# Nanobody substitutions against a bacterial putative zinc ribbon domain-containing protein

Target sequence: MLLFAVLSIVAMEYNSCQSCGIPFDRAAGKGTNADGTANNMYCSYCFTNGAFVQPDWTAEDMRQYANKKLQQKGIPSFLADMLTSGIPKLERWNPKSQD

Starting nanobody, numbered sequentially along the chain: QVQLQESGGGLVQAGDSLRLSCAASGRTSGIYAMGWFRQAPGKEREFVAASANGEYYADSVKGRFTISRNNAKNTVYLQMNSLKPEDTAVYYCVAWEIRRGSDGYVLDYYDYWGQGTQVTVSS

All structures are computed rather than measured, as is every verdict on whether binding rises, falls or holds.

## I to S at position 98, Y to P at position 109

Problem: How does the starting design, the first template, respond to these CDR3 substitutions?

Solution: Computed binding goes down sharply, and the mutant cannot be placed reliably. Binder I98 originally touches target M82, while binder Y109 lies against target I75, L79 and L83 and hydrogen-bonds through its backbone to R26. Serine offers less hydrophobic surface and proline constrains the backbone, so either could be responsible.

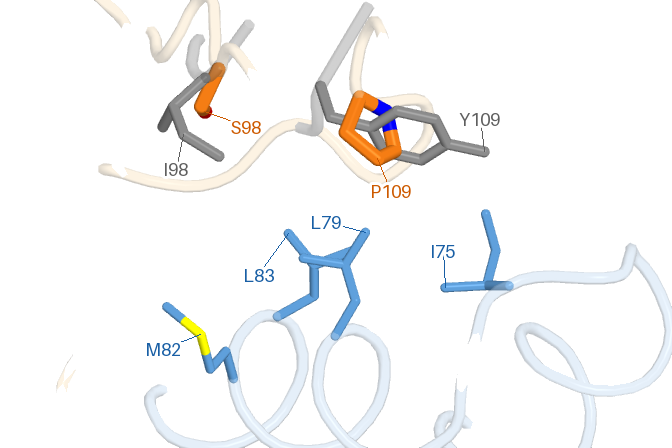
I to S at position 98 and Y to P at position 109 near target I75, L79, M82 and L83, with old side chains gray, new ones orange and target residues blue. In every panel, a dashed line is a polar contact in that particular model; a bond that most other predictions lack is treated as absent in the text.

## Y to H at position 105

Problem: What follows from a smaller ring at this CDR3 position?

Solution: Computed binding goes up, and this mutant becomes the template. Binder Y105 rests against target K89, whereas histidine finds no stable partner. The hydrogen bond from binder S102 to target N15 also disappears, so the contacts do not explain the gain.

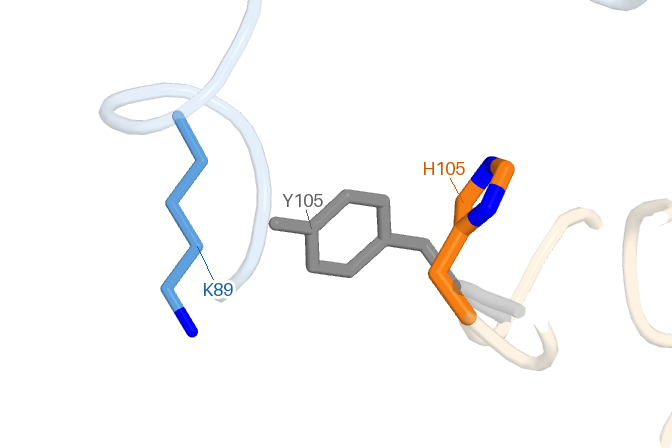
Y to H at position 105, beside target K89.

## L to Y at position 107

Problem: How does an aromatic ring compare with leucine here in CDR3?

Solution: The substitution sends computed binding up and is carried forward. In the template, leucine touches target N15 and P23; tyrosine reaches S16 as well. Its broad ring and hydroxyl plausibly suit a loop surface that mixes proline with polar side chains.

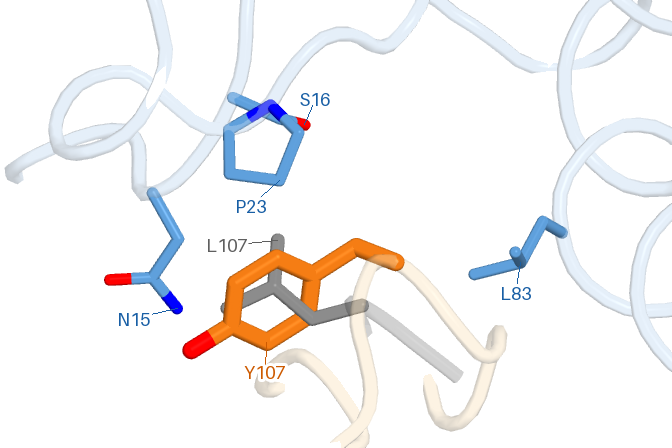
L to Y at position 107, with target N15, S16, P23 and L83.

## Y to V at position 107, D to V at position 108

Problem: What do neighboring valines in CDR3 do?

Solution: Computed binding goes far down, with no trustworthy placement on the target. The mutant gives up both the ring covering target N15, S16 and P23 and the acid forming a salt bridge with target R26. Their separate costs cannot be read from this pair.

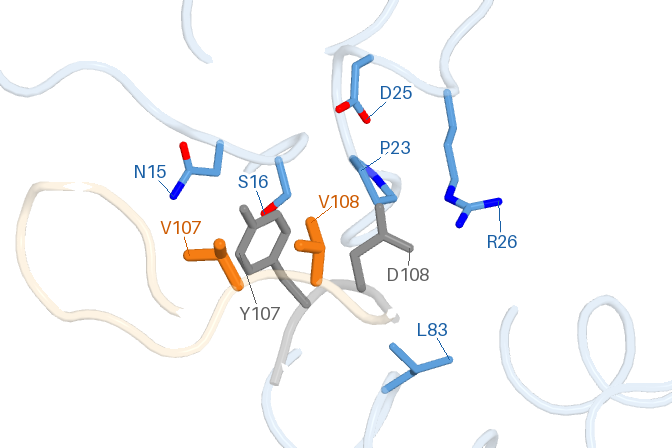
Y to V at position 107 and D to V at position 108, laid onto the template's pose near target N15, P23 and R26.

## D to V at position 108

Problem: What happens with this valine alone?

Solution: Again computed binding goes down steeply. Binder D108 touches target P23 and pairs with R26, while valine merely grazes P23. Binder Y32 gains target L79, but binder R99, Y107 and Y109 lose their links to target D25, P23 and L79, respectively. The acid's salt bridge seems to steady CDR3, outweighing any repulsion from nearby target D25.

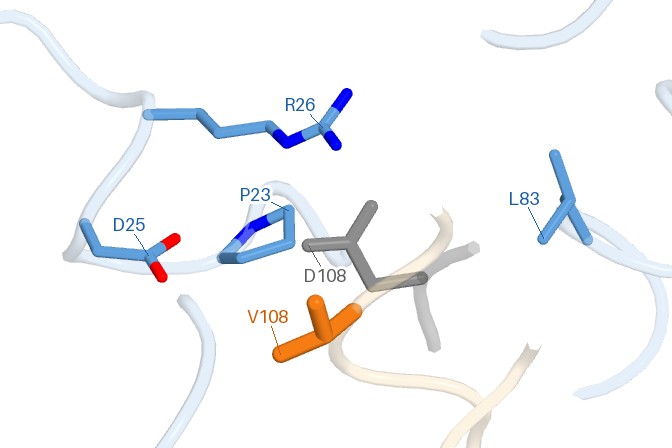
D to V at position 108, with target P23, D25 and R26.

## Y to W at position 56, G to H at position 101

Problem: How do bulkier side chains fare in CDR2 and CDR3?

Solution: Computed binding goes down a long way, and the nanobody sits differently. Tryptophan touches target F78, as tyrosine does. Histidine meets target Y14, whereas glycine only brushes N15. Added bulk at either site might force the shift.

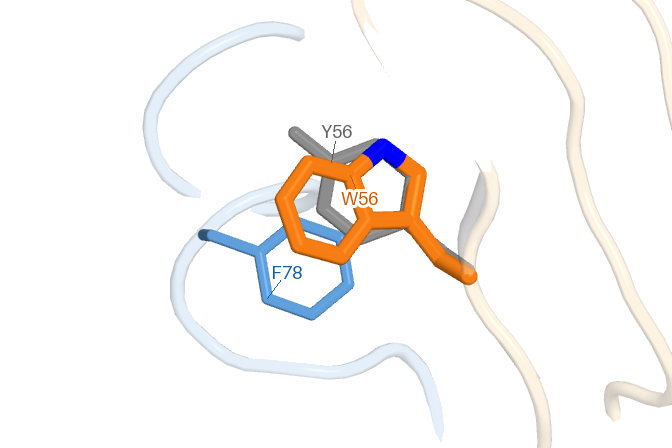
Y to W at position 56 beside target F78, with the old binder laid onto the new pose.

## A to T at position 50

Problem: What is the effect of a branched side chain at this CDR2 position?

Solution: Computed binding goes down. Alanine touches target F78, and threonine touches P76 too. Despite that added contact, its branch and hydroxyl may fit poorly in a snug, nonpolar spot.

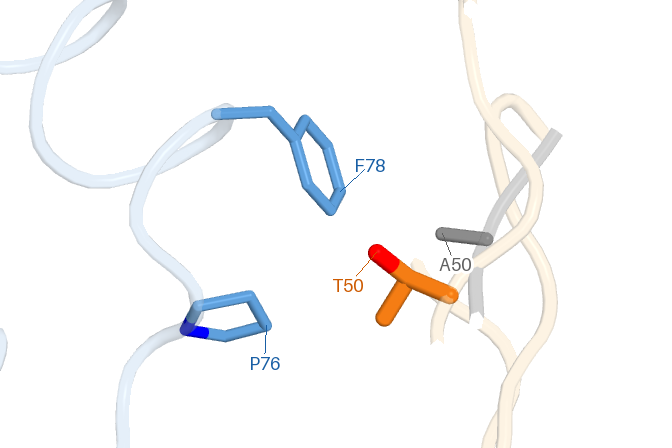
A to T at position 50, with target P76 and F78.

## I to E at position 98

Problem: What does a negative charge do at this CDR3 position?

Solution: It drives computed binding far down and leaves no dependable binding arrangement. Isoleucine offers target M82 a hydrophobic partner; glutamate probably pays heavily for shedding water against that surface.

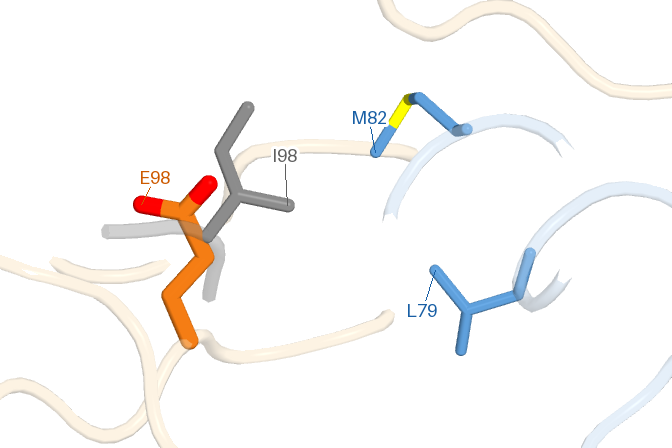
I to E at position 98, near target L79 and M82.

## G to N at position 101, H to S at position 105

Problem: How does this pair of polar CDR3 substitutions compare with the template?

Solution: Computed binding goes up, making this mutant the new template. Asparagine hydrogen-bonds to target N15, which glycine scarcely reaches. Binder H105, which by this stage touches target G86 and K89, gives way to a serine with no lasting contact. The new bond may help, but neither substitution is tested alone.

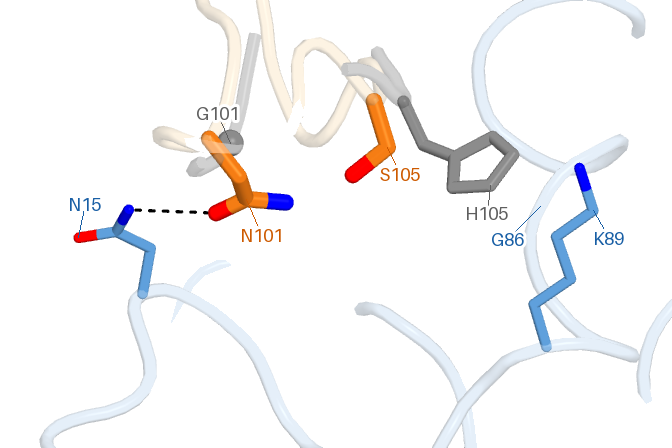
G to N at position 101 and H to S at position 105, with target N15, G86 and K89.

## Y to R at position 107

Problem: What comes of a positive charge at this CDR3 position?

Solution: Down goes computed binding, by a wide margin. Arginine keeps tyrosine's contact with target N15 and forms a salt bridge with D25, but abandons P23. Binder R99 loses its own bridge to target D25, and binder Y109 loses target L79. Although binder Y32 and F47 gain target L79 and F78, respectively, the arginine seems to displace an existing charge pair while sacrificing the ring's fit.

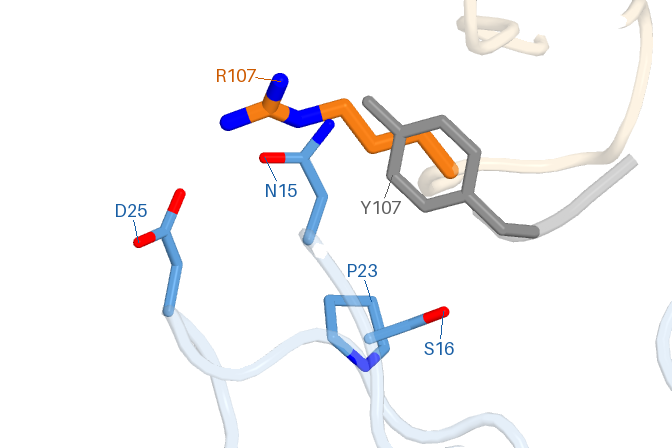
Y to R at position 107, with target N15, S16, P23 and D25.

## Y to R at position 32, Y to S at position 107

Problem: What results from replacing these tyrosines in CDR1 and CDR3?

Solution: Computed binding goes down drastically, and the mutant's placement is uncertain. In the template, binder Y32 covers target M82, and binder Y107 covers target N15 and P23. A charge beside methionine could hurt, as could serine's short reach.

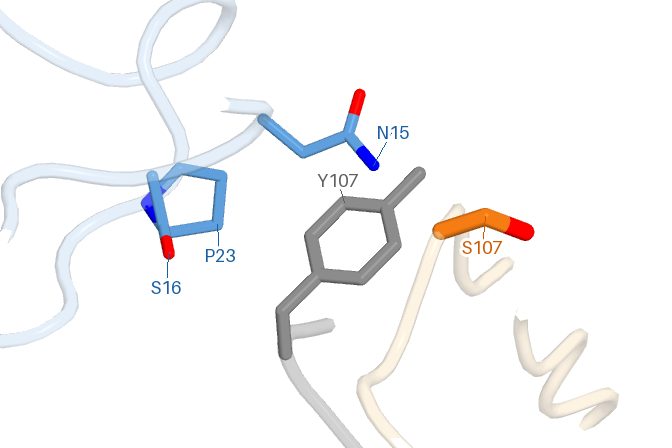
Y to S at position 107, laid onto the template's pose near target N15, S16 and P23.

## R to E at position 99

Problem: How does reversing this CDR3 charge affect the design?

Solution: The reversal brings computed binding down. Arginine forms a salt bridge with target D25; glutamate, which shares that residue's charge, holds no persistent contact. Binder N101 also loses its hydrogen bond to target N15. A new one from binder Y107 to target D25 apparently cannot compensate.

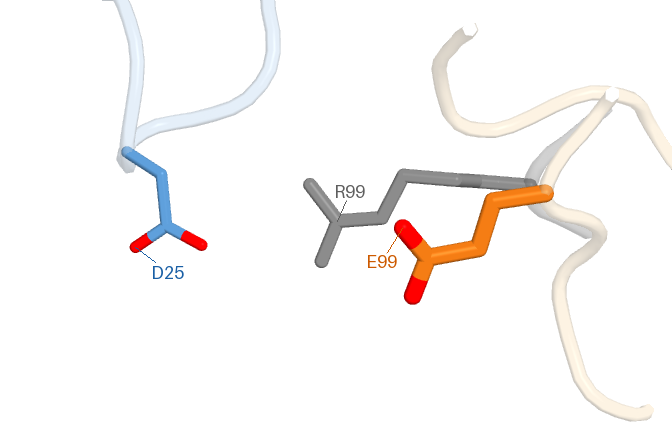
R to E at position 99, beside target D25.

## N to S at position 101, Y to M at position 109

Problem: How do serine and methionine perform together in CDR3?

Solution: Computed binding goes down greatly. Serine preserves the hydrogen bond to target N15. Methionine retains the backbone bond to target R26 and touches I75, L79 and L83, but no longer leans against R26. Binder W96 and R99 lose target F78 and D25, respectively, while binder Y32 and F47 gain target L79 and F78. This rearrangement may be costly, though it cannot be assigned to either substitution.

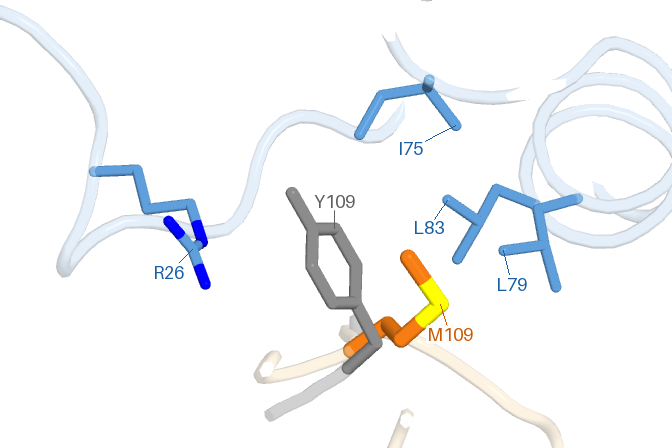
Y to M at position 109, with target R26, I75, L79 and L83.

## A to G at position 50

Problem: What does removing this CDR2 methyl group do?

Solution: With glycine, computed binding goes down. It hardly reaches target F78, which alanine touches. Binder F47 picks up that ring, but binder V106 loses target M82. Taken with the threonine mutant, this suggests that a methyl group fits the space well.

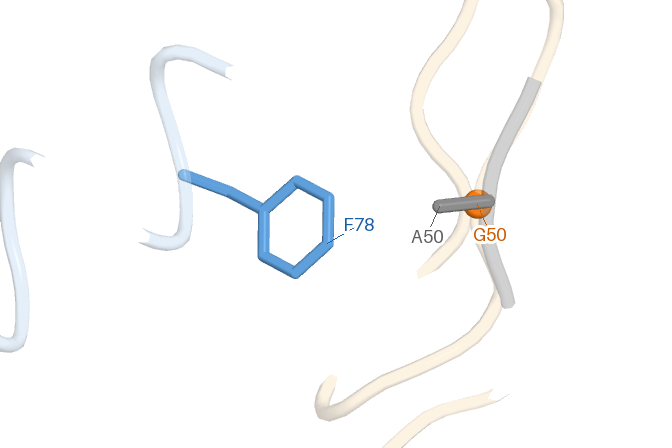
A to G at position 50, beside target F78.

## Y to D at position 107

Problem: How does a short acid compare with this CDR3 tyrosine?

Solution: Computed binding goes down heavily. Tyrosine lies against target N15 and P23, whereas aspartate only skims these, S16 and L83. As with arginine, the likely trouble is trading a broad, neutral surface for a charge.

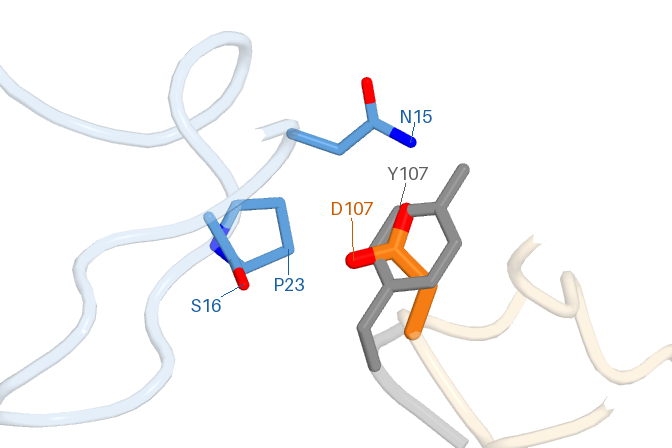
Y to D at position 107, with target N15, S16 and P23.

## Y to H at position 109

Problem: What does a smaller, more polar ring do here in CDR3?

Solution: It takes computed binding far down. The backbone bond to target R26 survives, but of tyrosine's side-chain neighbors, target R26, I75, L79 and L83, histidine keeps only L79. It probably covers this largely hydrophobic patch too poorly.

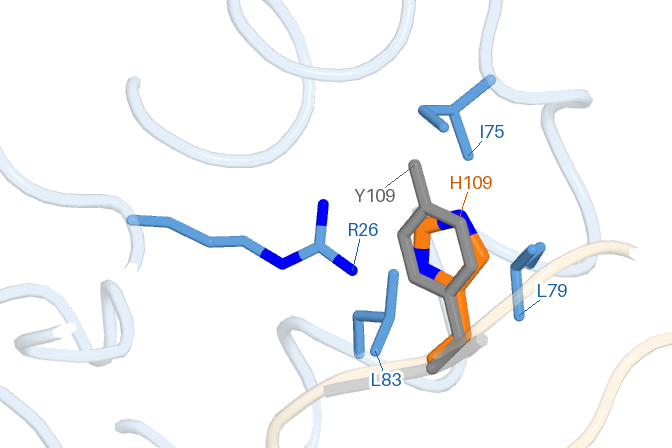
Y to H at position 109, with target R26, I75, L79 and L83.

## A to Q at position 50, Y to F at position 109

Problem: What follows from combining these CDR2 and CDR3 substitutions?

Solution: Computed binding goes down sharply. Glutamine still touches target F78. Phenylalanine keeps the backbone bond to target R26 and the contacts with I75, L79 and L83, though it no longer lies against R26. Binder F37 and F47 lose target P76, and binder Y56 loses target F78. Glutamine may crowd that region, but the missing tyrosine hydroxyl could also matter.

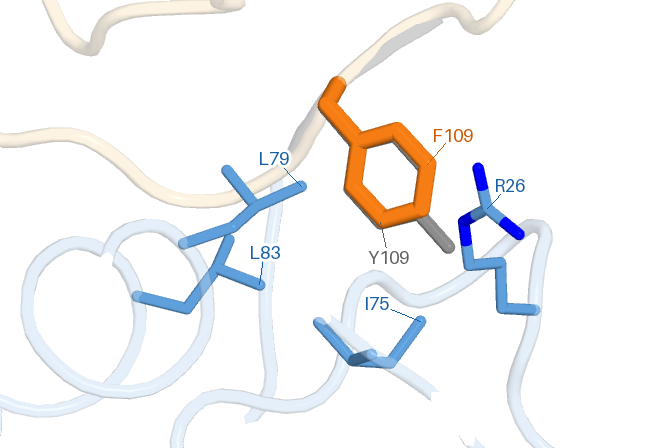
Y to F at position 109, with target R26, I75, L79 and L83.

## The resulting design

The best design carries G to N at position 101, Y to S at position 105 and L to Y at position 107. Its computed binding is far above the starting design's, and its interface is predicted with confidence.

Final sequence: QVQLQESGGGLVQAGDSLRLSCAASGRTSGIYAMGWFRQAPGKEREFVAASANGEYYADSVKGRFTISRNNAKNTVYLQMNSLKPEDTAVYYCVAWEIRRNSDGSVYDYYDYWGQGTQVTVSS

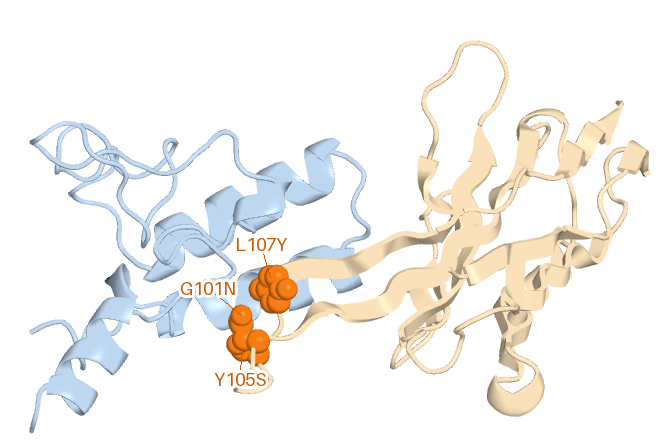
The final complex, with the target pale blue, the binder pale orange and side chains that differ from the start as orange spheres.

## What this target wants

The predictions favor nonpolar cover for target P76, F78, L79 and M82. Binder F37, F47, Y56 and W96 supply aromatic surfaces around P76 and F78, alongside small A33, A50 and A52, while binder Y32, I98 and V106 meet M82. At position 50, alanine beats both glycine and threonine.

In CDR3, the predictions favor R99 opposite target D25, D108 opposite target R26, Y107 over target N15 and P23, and Y109 across target I75, L79 and L83. Polar N101 and small S105 are favored as a pair, with position 105 needing no target contact.

They argue against an acid at binder position 98 or 99, either charge at 107, removing the acid at 108, and a small polar ring at 109.